User: The target is 2-oxo-4-hydroxy-4-carboxy-5-ureidoimidazoline decarboxylase.

Target sequence: MDITTCNQMDEEAFVRMLGGIFEKSPWVARAVSGKRPFRSADDLFSALAAAVRGASPAGRRALINHHPRLGGSGKMTAQSVNEQKRAGLSQLEKKEAADMAALNAAYEQRFGFPFILALRGKKKQEILIDMRQRLTHTRAVEFTTAIEEIIKIARFRFDDLFDPERDHSGNRNGA

Starting minibinder: MKKITKEEVLKNYSEILRNATDEELYEFLKQKGGDASKEELDYMFEFIAFILKIFRADDEEEKNQ

Modelled complex:
């Protein structure tokens, strides 16, 4: 996918194309569709992130609540399944699974929303450590942290969408 | 006898346990733990006590606002 194609497609195609970037939240892509044309993929992503950060607290909470529980049994998109599998969450030992379940319960009891973490580059033990550390945040700090993690997840998915299989000028086209 | 899980304690008993002493918490977990080993009980106690400390800190902050 390239930015020229994004700028020329109809709104419903644009919203559908970006539909996997923010869990069950087509309103994010719809909010920026009218701001086309964008000068670059980075400008498009910046607009998406600004739409999320600028949404009402209720809108941001709904976005958080669309995300699946880590290591849980809930319904997940293929993207979420693959991300959790790569972090090792499909192969938790009994003790690790029990600890993650308890940390999810404590987190949701304290903050009222699911724990969100961008999993790329992380392993299951790092994830368990992060869950314990974030339990100590204030509610206001953690609400902001959860939104920023969603934006990180979205960035990884966005970058994959725009150049998932080709030589990157930055990543795959090394010297 | 069915063992209670850390998740069940947090979901169903955290409100009751917020004011428990360490001794009361350990006895609660021992009663609910069925045939759990001492090592399993000790780990569950340390895990739950950590989380209850965070919940208690929240409760104290709300009182002092």
């Amino acid at each position: 996918m390239d930015i020229t194609t994004c700028n020329q497609m109809d709104e419903e195609a644009f919203v559908r194309m970006l539909g996997g970037i923010f869990e069950k939240s087509p309103w994010v892509a719809r909010a920026v569709s009218g701001k086309r044309p964008f000068r670059s993929a980075d400008d498009l992503f910046s607009a998406l992130a600004a739409a999320v950060r600028g949404a009402s607290p209720a809108g941001r909470r709904a976005l958080i609540n669309h995300h699946p529980r880590l290591g849980g049994s809930g319904k997940m998109t293929a993207q979420s399944v693959n991300e959790q599998k790569r972090a090792g969450l499909s192969q938790l030992e009994k003790k690790e699974a029990a600890d993650m379940a308890a940390l999810n319960a404590a987190y949701e009891q304290r903050f009222g929303f699911p724990f969100i973490l961008a999993l790329r580059g992380k392993k299951k033990q790092e994830i368990l450590i992060d869950m314990r550390q974030r339990l100590t945040h204030t509610r206001a700090v953690e609400f902001t942290t959860a939104i920023e993690e969603i934006i990180k997840i979205a960035r990884f998915r966005f970058d994959d969408l725009f150049d998932p299989e080709r030589d990157h000028s930055g990543n795959r086209n090394g010297a | 006898m069915k063992k209670i899980t850390k998740e069940e304690v947090l979901k169903n008993y955290s409100e009751i346990l917020r004011n428990a002493t360490d001794e009361e918490l350990y006895e609660f977990l021992k009663q609910k733990g069925g045939d759990a080993s001492k090592e399993e009980l000790d780990y569950m106690f340390e895990f739950i006590a950590f989380i209850l400390k965070i919940f208690r800190a929240d409760d104290e902050e709300e009182k002092n606002q």

Advisor: All structures and binding effects here are computed estimates that await experimental confirmation.

User: Is the binder mutation L10V favourable or unfavourable for binding?

Advisor: Favourable, by prediction. In the binder's first helix, Leu10 rests against target Ala102, whereas Val10 meets target Ala105 and Ala106. Binder Lys6 also gains contact with target Ala98. A side chain that branches near the backbone may fit these small alanines better. This candidate becomes the reference, on which further mutations are made.

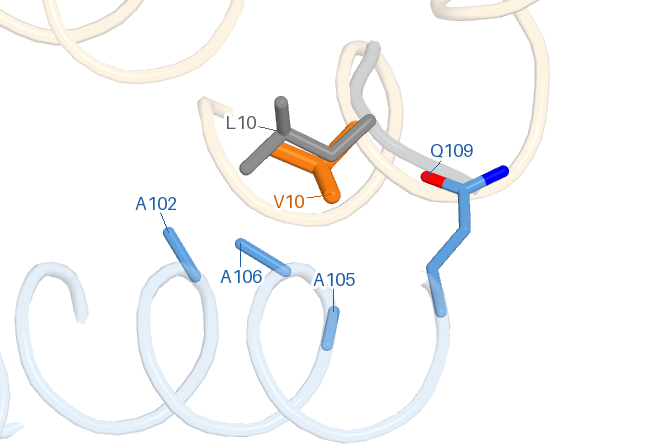
L10V, with the old side chain in gray, the new one in orange, and target Ala102, Ala105, Ala106 and Gln109 in blue. In every panel, a dashed line is a polar contact in that particular model; some don't hold up in repeat predictions, and the text doesn't count them.

User: Can F55W be regarded as beneficial for engaging the target?

Advisor: No, it is predicted to be highly detrimental. Phe55, in the binder's third helix, lies against target Ala106 and Gln109. Tryptophan keeps only Gln109, and neighbouring binder Ile54 loses target Thr136. The larger ring probably cannot settle into the same space.

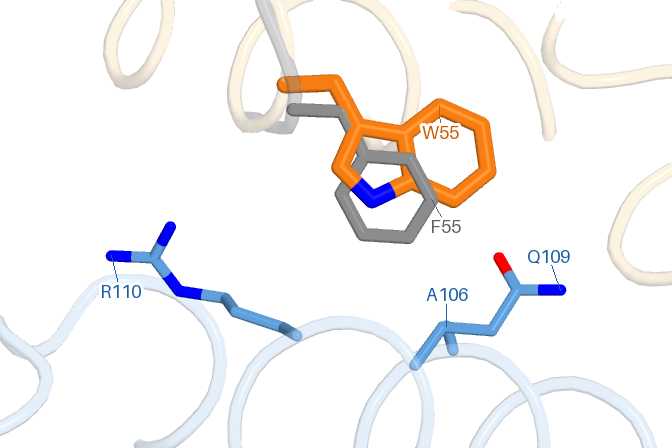
F55W beside target Ala106, Gln109 and Arg110.

User: Any binding penalty from F55L?

Advisor: Yes, a predicted penalty. Leucine gives up target Ala106 and only grazes Gln109 and Arg110. Binder Ile54 gains a backbone hydrogen bond to target Arg110, but that apparently cannot replace the ring's broad contact. The reference keeps Phe55.

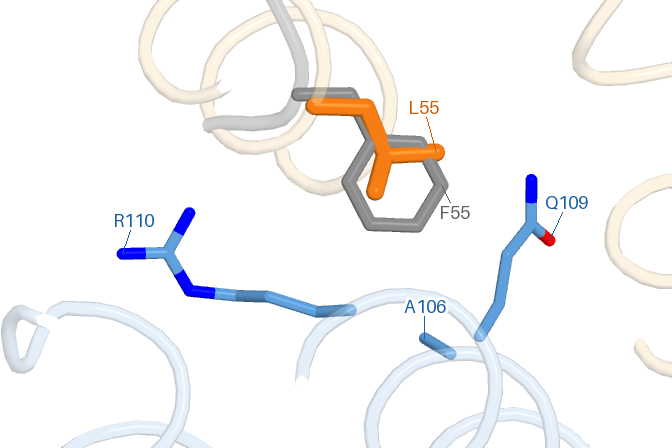
F55L beside target Ala106, Gln109 and Arg110.

User: With E7Y, K11A, Y43A and F50E together, is binding tightened or loosened?

Advisor: Loosened, by the look of the prediction. In the binder's first helix, Tyr7 keeps target Ala101 and adds Ala105, but forfeits glutamate's salt bridge to Arg69. Binder Ala11 removes a positive charge near that arginine, but leaves target Ala105 and merely brushes Gln109.

In the third helix, binder position 43 lets go of target Lys95 and Asp99, and position 50 of target Arg132 and Thr136. Binder Lys6 also loses packing against target Ala98 and Asp99. Removing two aromatic side chains may be costly, but no mutation can be singled out.

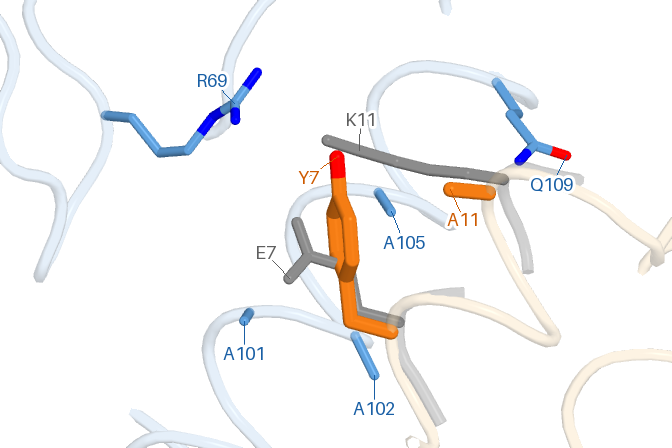
E7Y and K11A with target Arg69, Ala101, Ala105 and Gln109.

User: Judge the candidate with G33I, F50K, F55W and D58E: does binding drop?

Advisor: Yes, predicted binding drops sharply, and no reliable bound arrangement emerges. In the reference, Gly33 in the binder's second helix makes no lasting target contact, binder Phe50 and Phe55 supply aromatic packing, and binder Asp58 forms salt bridges with target Arg110 and Arg139. F55W is damaging alone, so it plausibly contributes.

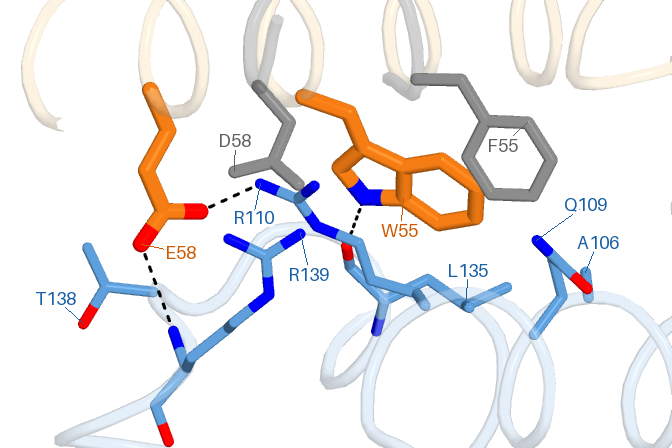
F55W and D58E with target Ala106, Gln109, Arg110 and Arg139.

User: What's Y43W likely to do to binding?

Advisor: Likely diminish it, according to the model. Binder Tyr43 leans on target Lys95 and Asp99 and hydrogen bonds to the latter. Tryptophan retains only Lys95, while binder Lys6 and Ile54 also lose some packing. Tyrosine's smaller ring and hydroxyl may better suit this charged patch.

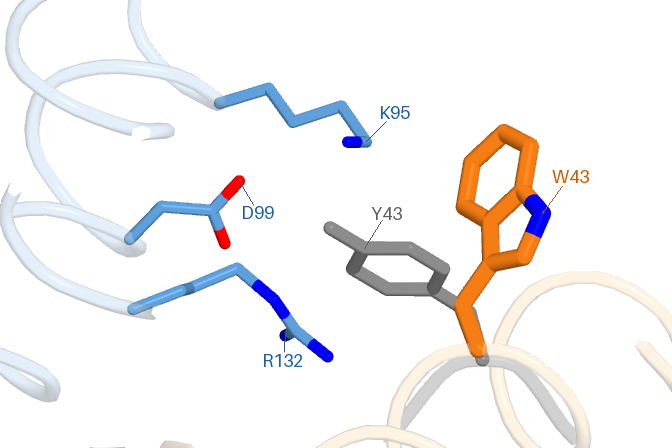
Y43W near target Lys95, Asp99 and Arg132.

User: Is combining K11I, E15W, F50Y and F55Y favourable or unfavourable?

Advisor: Strongly unfavourable in the prediction, which cannot place the binder with confidence. In the reference, binder Lys11 touches target Ala105, and binder Glu15 has no regular partner. Adding hydroxyls to the binder's Phe50 and Phe55 could disturb their packing, but the effects cannot be separated.

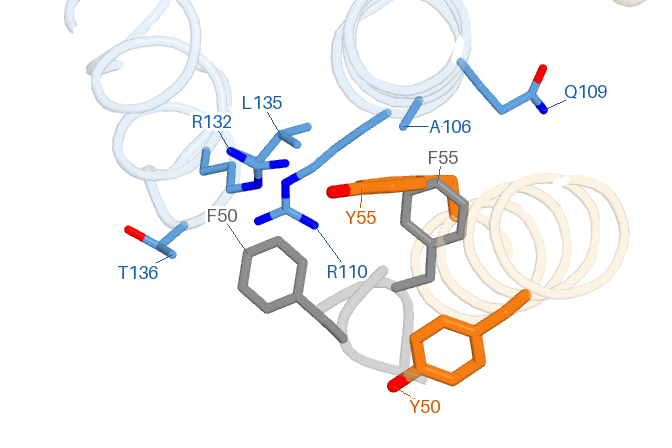
F55Y and F50Y with target Ala106, Gln109, Arg132 and Thr136.

User: Can I54W be considered beneficial?

Advisor: No, it is computed to be severely detrimental. Ile54, in the binder's third helix, nestles among target Arg110, Leu135 and Thr136. With tryptophan there is no dependable complex, which suggests too little room for so bulky a ring.

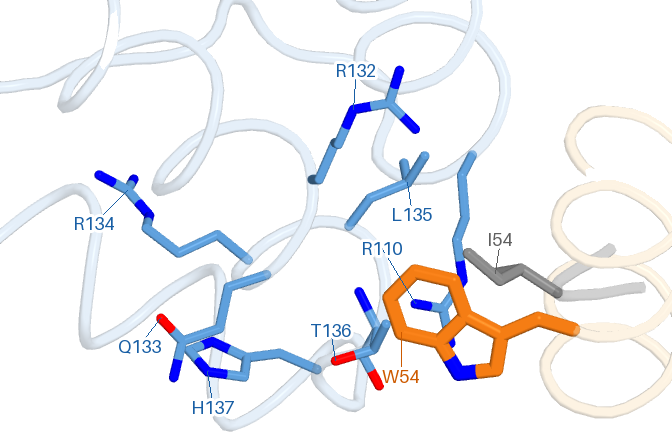
I54W laid onto the reference pose, near target Arg110, Leu135 and Thr136.

User: Any penalty from K6R, E7L, V10L and F47D together?

Advisor: Yes, a large predicted penalty, with the binder's placement left uncertain. Binder Phe47 normally covers target Asp99, Ala102, Leu103 and Arg132, so aspartate would remove hydrophobic surface and bring a negative charge near Asp99. That is a plausible cause, but the candidate also reverses L10V and alters both first-helix residues that form salt bridges with the target.

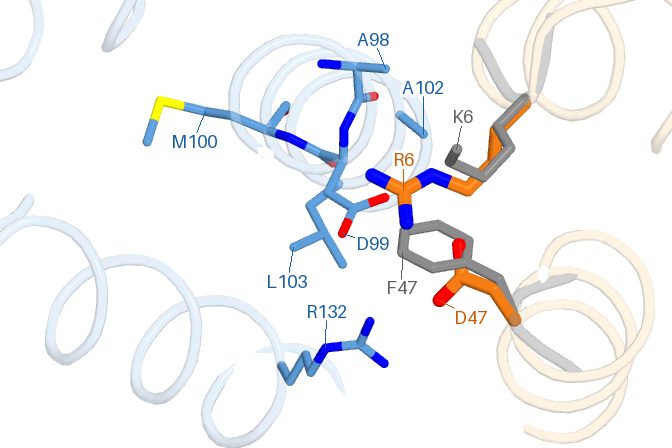
K6R and F47D laid onto the reference pose, near target Asp99, Ala102, Leu103 and Arg132.

User: With K6I, is binding tightened or loosened?

Advisor: Seemingly neither, as modelled. Binder Lys6 touches target Ala98 and Asp99 and forms a salt bridge with Asp99, while isoleucine meets target Ala102 instead. The salt bridge therefore appears replaceable. The reference stays as it is.

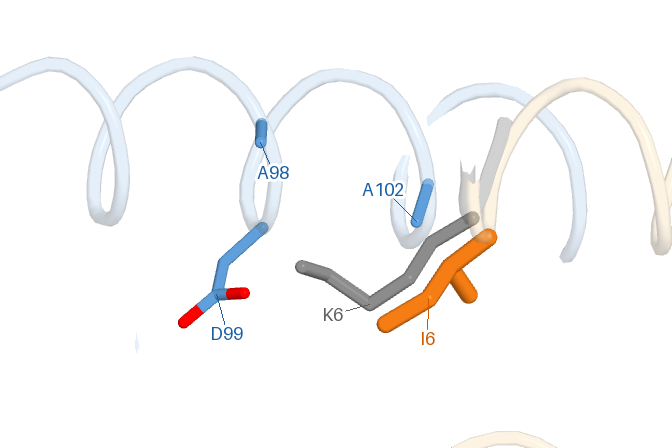
K6I beside target Ala98, Asp99 and Ala102.

User: Judge the F55S candidate: does binding drop?

Advisor: Yes, it is predicted to drop. The binder adopts a different pose, with Ser55 against target Arg110 instead of Ala106 and Gln109. A small polar side chain presumably cannot cover the surface that phenylalanine does.

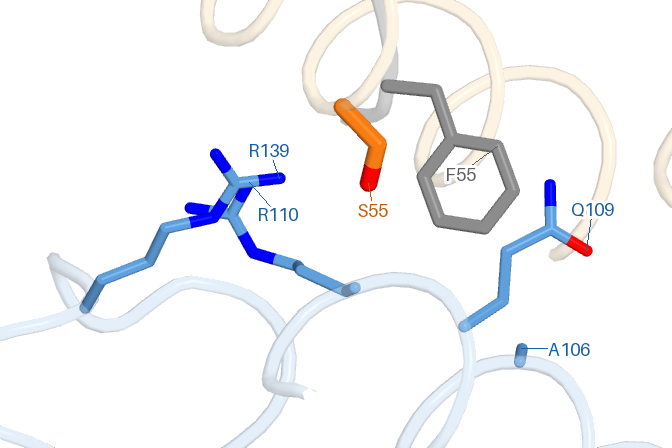
F55S with target Ala106, Gln109, Arg110 and Arg139.

User: What's V10A likely to do?

Advisor: It is expected to diminish binding greatly. Binder Val10 spans target Ala105 and Ala106, whereas the alanine candidate finds no convincing position on the target. A lone methyl group is probably too short to reach such small partners.

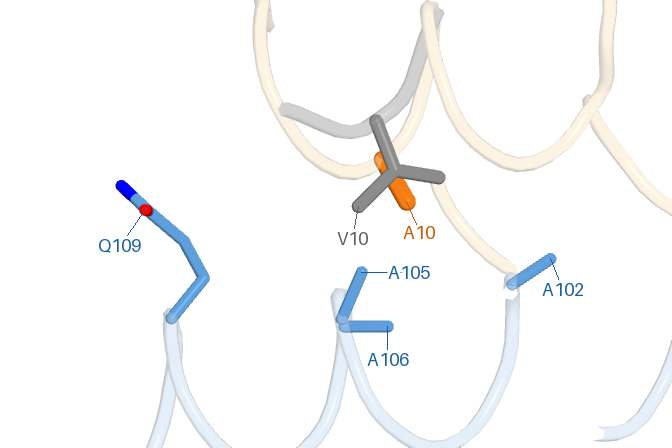
V10A facing target Ala102, Ala105 and Ala106.

User: Is V10I favourable or unfavourable?

Advisor: Neither; the prediction looks neutral. Binder Ile10 keeps target Ala105 and Ala106 and adds Ala102, while binder Lys6 loses target Ala98. Isoleucine branches near the backbone as valine does, which may explain why it is tolerated. Val10 stays in the reference.

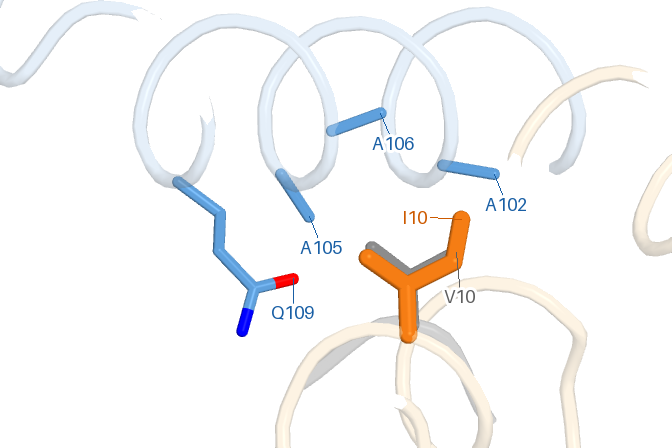
V10I facing target Ala102, Ala105 and Ala106.

User: Can K6M be regarded as beneficial?

Advisor: Yes, it is predicted to be beneficial. Binder Met6 preserves lysine's packing against target Ala98 and Asp99 without the salt bridge. It may offer similar reach without the cost of partly burying a charge. The reference now carries K6M and L10V.

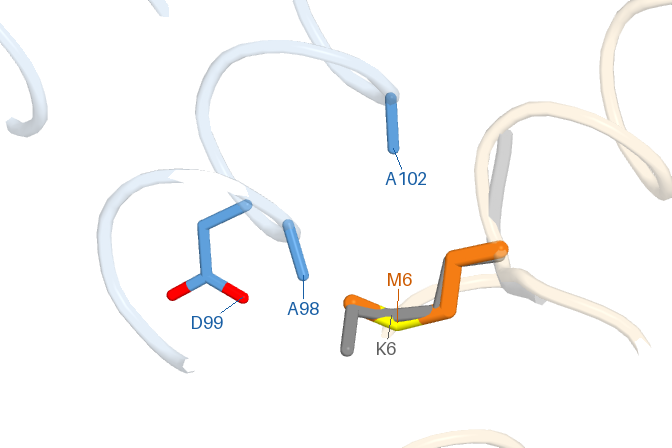
K6M beside target Ala98, Asp99 and Ala102.

User: Any binding penalty from E7K, Y43S, I54V and F55L?

Advisor: Yes, a heavy one in the model. Binder Lys7 still touches target Ala101, but binder Ser43 only skims target Lys95, losing the hydrogen bonds that tyrosine makes to target Lys95, Asp99 and Arg132 in this reference. Binder Val54 loses target Thr136, and binder Leu55 loses target Ala106 and scarcely reaches Gln109 and Arg110. Shrinking three interface side chains probably outweighs a new salt bridge between binder Glu46 and target Arg132.

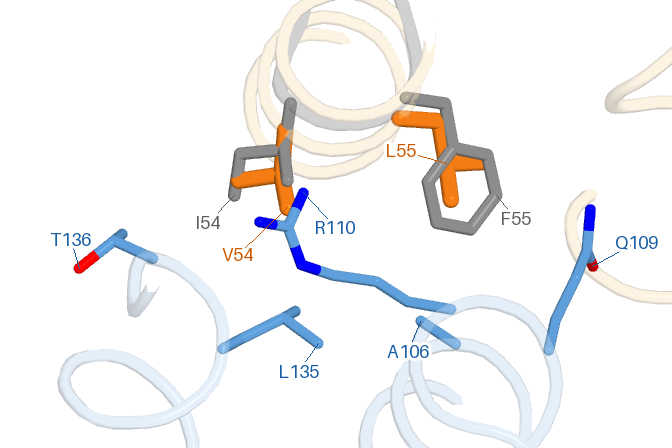
I54V and F55L with target Ala106, Gln109, Arg110, Leu135 and Thr136.

User: With M6V, is binding tightened or loosened?

Advisor: Loosened, going by the prediction. Binder Val6 trades target Ala98 and Asp99 for Ala102, as isoleucine does. Both branched residues seem to lack methionine's reach, and the reference keeps Met6.

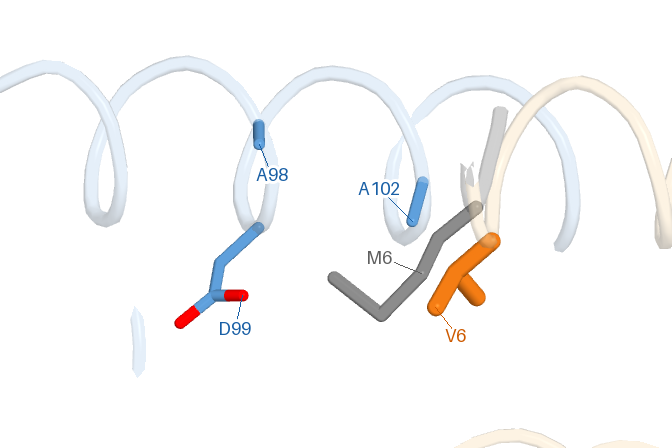
M6V beside target Ala98, Asp99 and Ala102.

User: Judge N12K: does binding drop?

Advisor: No, predicted binding holds steady. Position 12, in the binder's first helix, has no consistent target contact with either side chain. Binder Glu62 loses its salt bridge to target Arg139 without evident cost. The reference is unchanged.

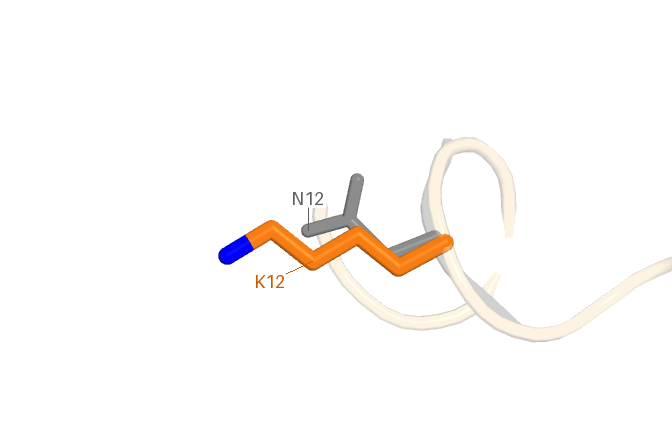
N12K on the binder, with no target residue close enough to be drawn.

User: What are N12K, D42E, E46K and F47M together likely to do?

Advisor: Likely enhance binding, by prediction. Binder positions 12, 42 and 46 make no sustained target contact before or after. Binder Met47 retains phenylalanine's contacts with target Asp99, Leu103 and Arg132 but loses Ala102. The contacts do not explain the gain. Methionine's flexibility or the altered surface charge might help, but only N12K is tested alone, and it looks neutral. All four mutations enter the reference.

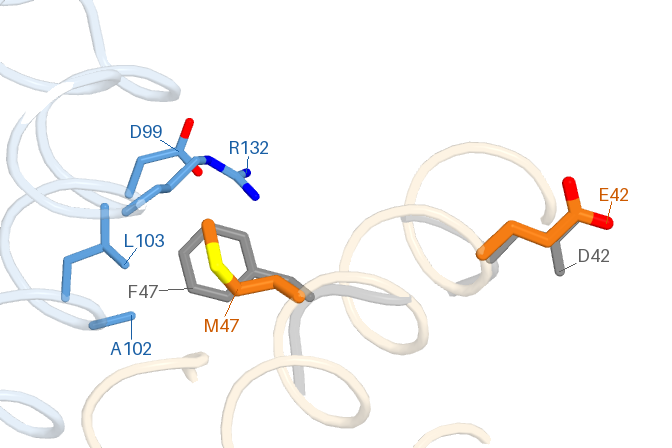
F47M and D42E with target Asp99, Ala102, Leu103 and Arg132.

User: Which design is best overall?

Advisor: The one carrying K6M, L10V, N12K, D42E, E46K and F47M. It is predicted to bind far better than the starting design, with a confidently modelled interface.

Its sequence: MKKITMEEVVKKYSEILRNATDEELYEFLKQKGGDASKEELEYMFKMIAFILKIFRADDEEEKNQ

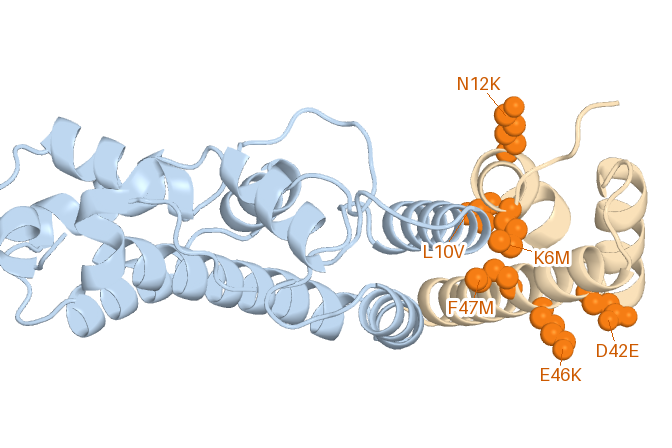
The whole final complex, with the target pale blue, the binder pale orange and side chains that differ from the start as orange spheres.

User: What does this target want from a binder?

Advisor: The predictions favour closely sized, mostly hydrophobic side chains on the binder's first and third helices. On the first, they prefer long, uncharged methionine at position 6 against target Ala98 and Asp99, and valine or isoleucine at position 10 against target Ala105 and Ala106.

On the third, they favour binder Tyr43 hydrogen bonding to target Asp99, binder Ile54 among target Arg110, Leu135 and Thr136, and binder Phe55 over target Ala106 and Gln109. Methionine or phenylalanine at binder position 47 covers target Leu103. The best design also keeps binder Phe50 and Ile51 for packing, Ser14 for a hydrogen bond to target Gln109, and acidic binder Asp58 and Glu62 facing the target's arginines, though none of these is tested alone.

The predictions argue against tryptophan at binder positions 43, 54 or 55, leucine or serine at 55, alanine or leucine at 10, valine at 6, and trimming several interface side chains at once.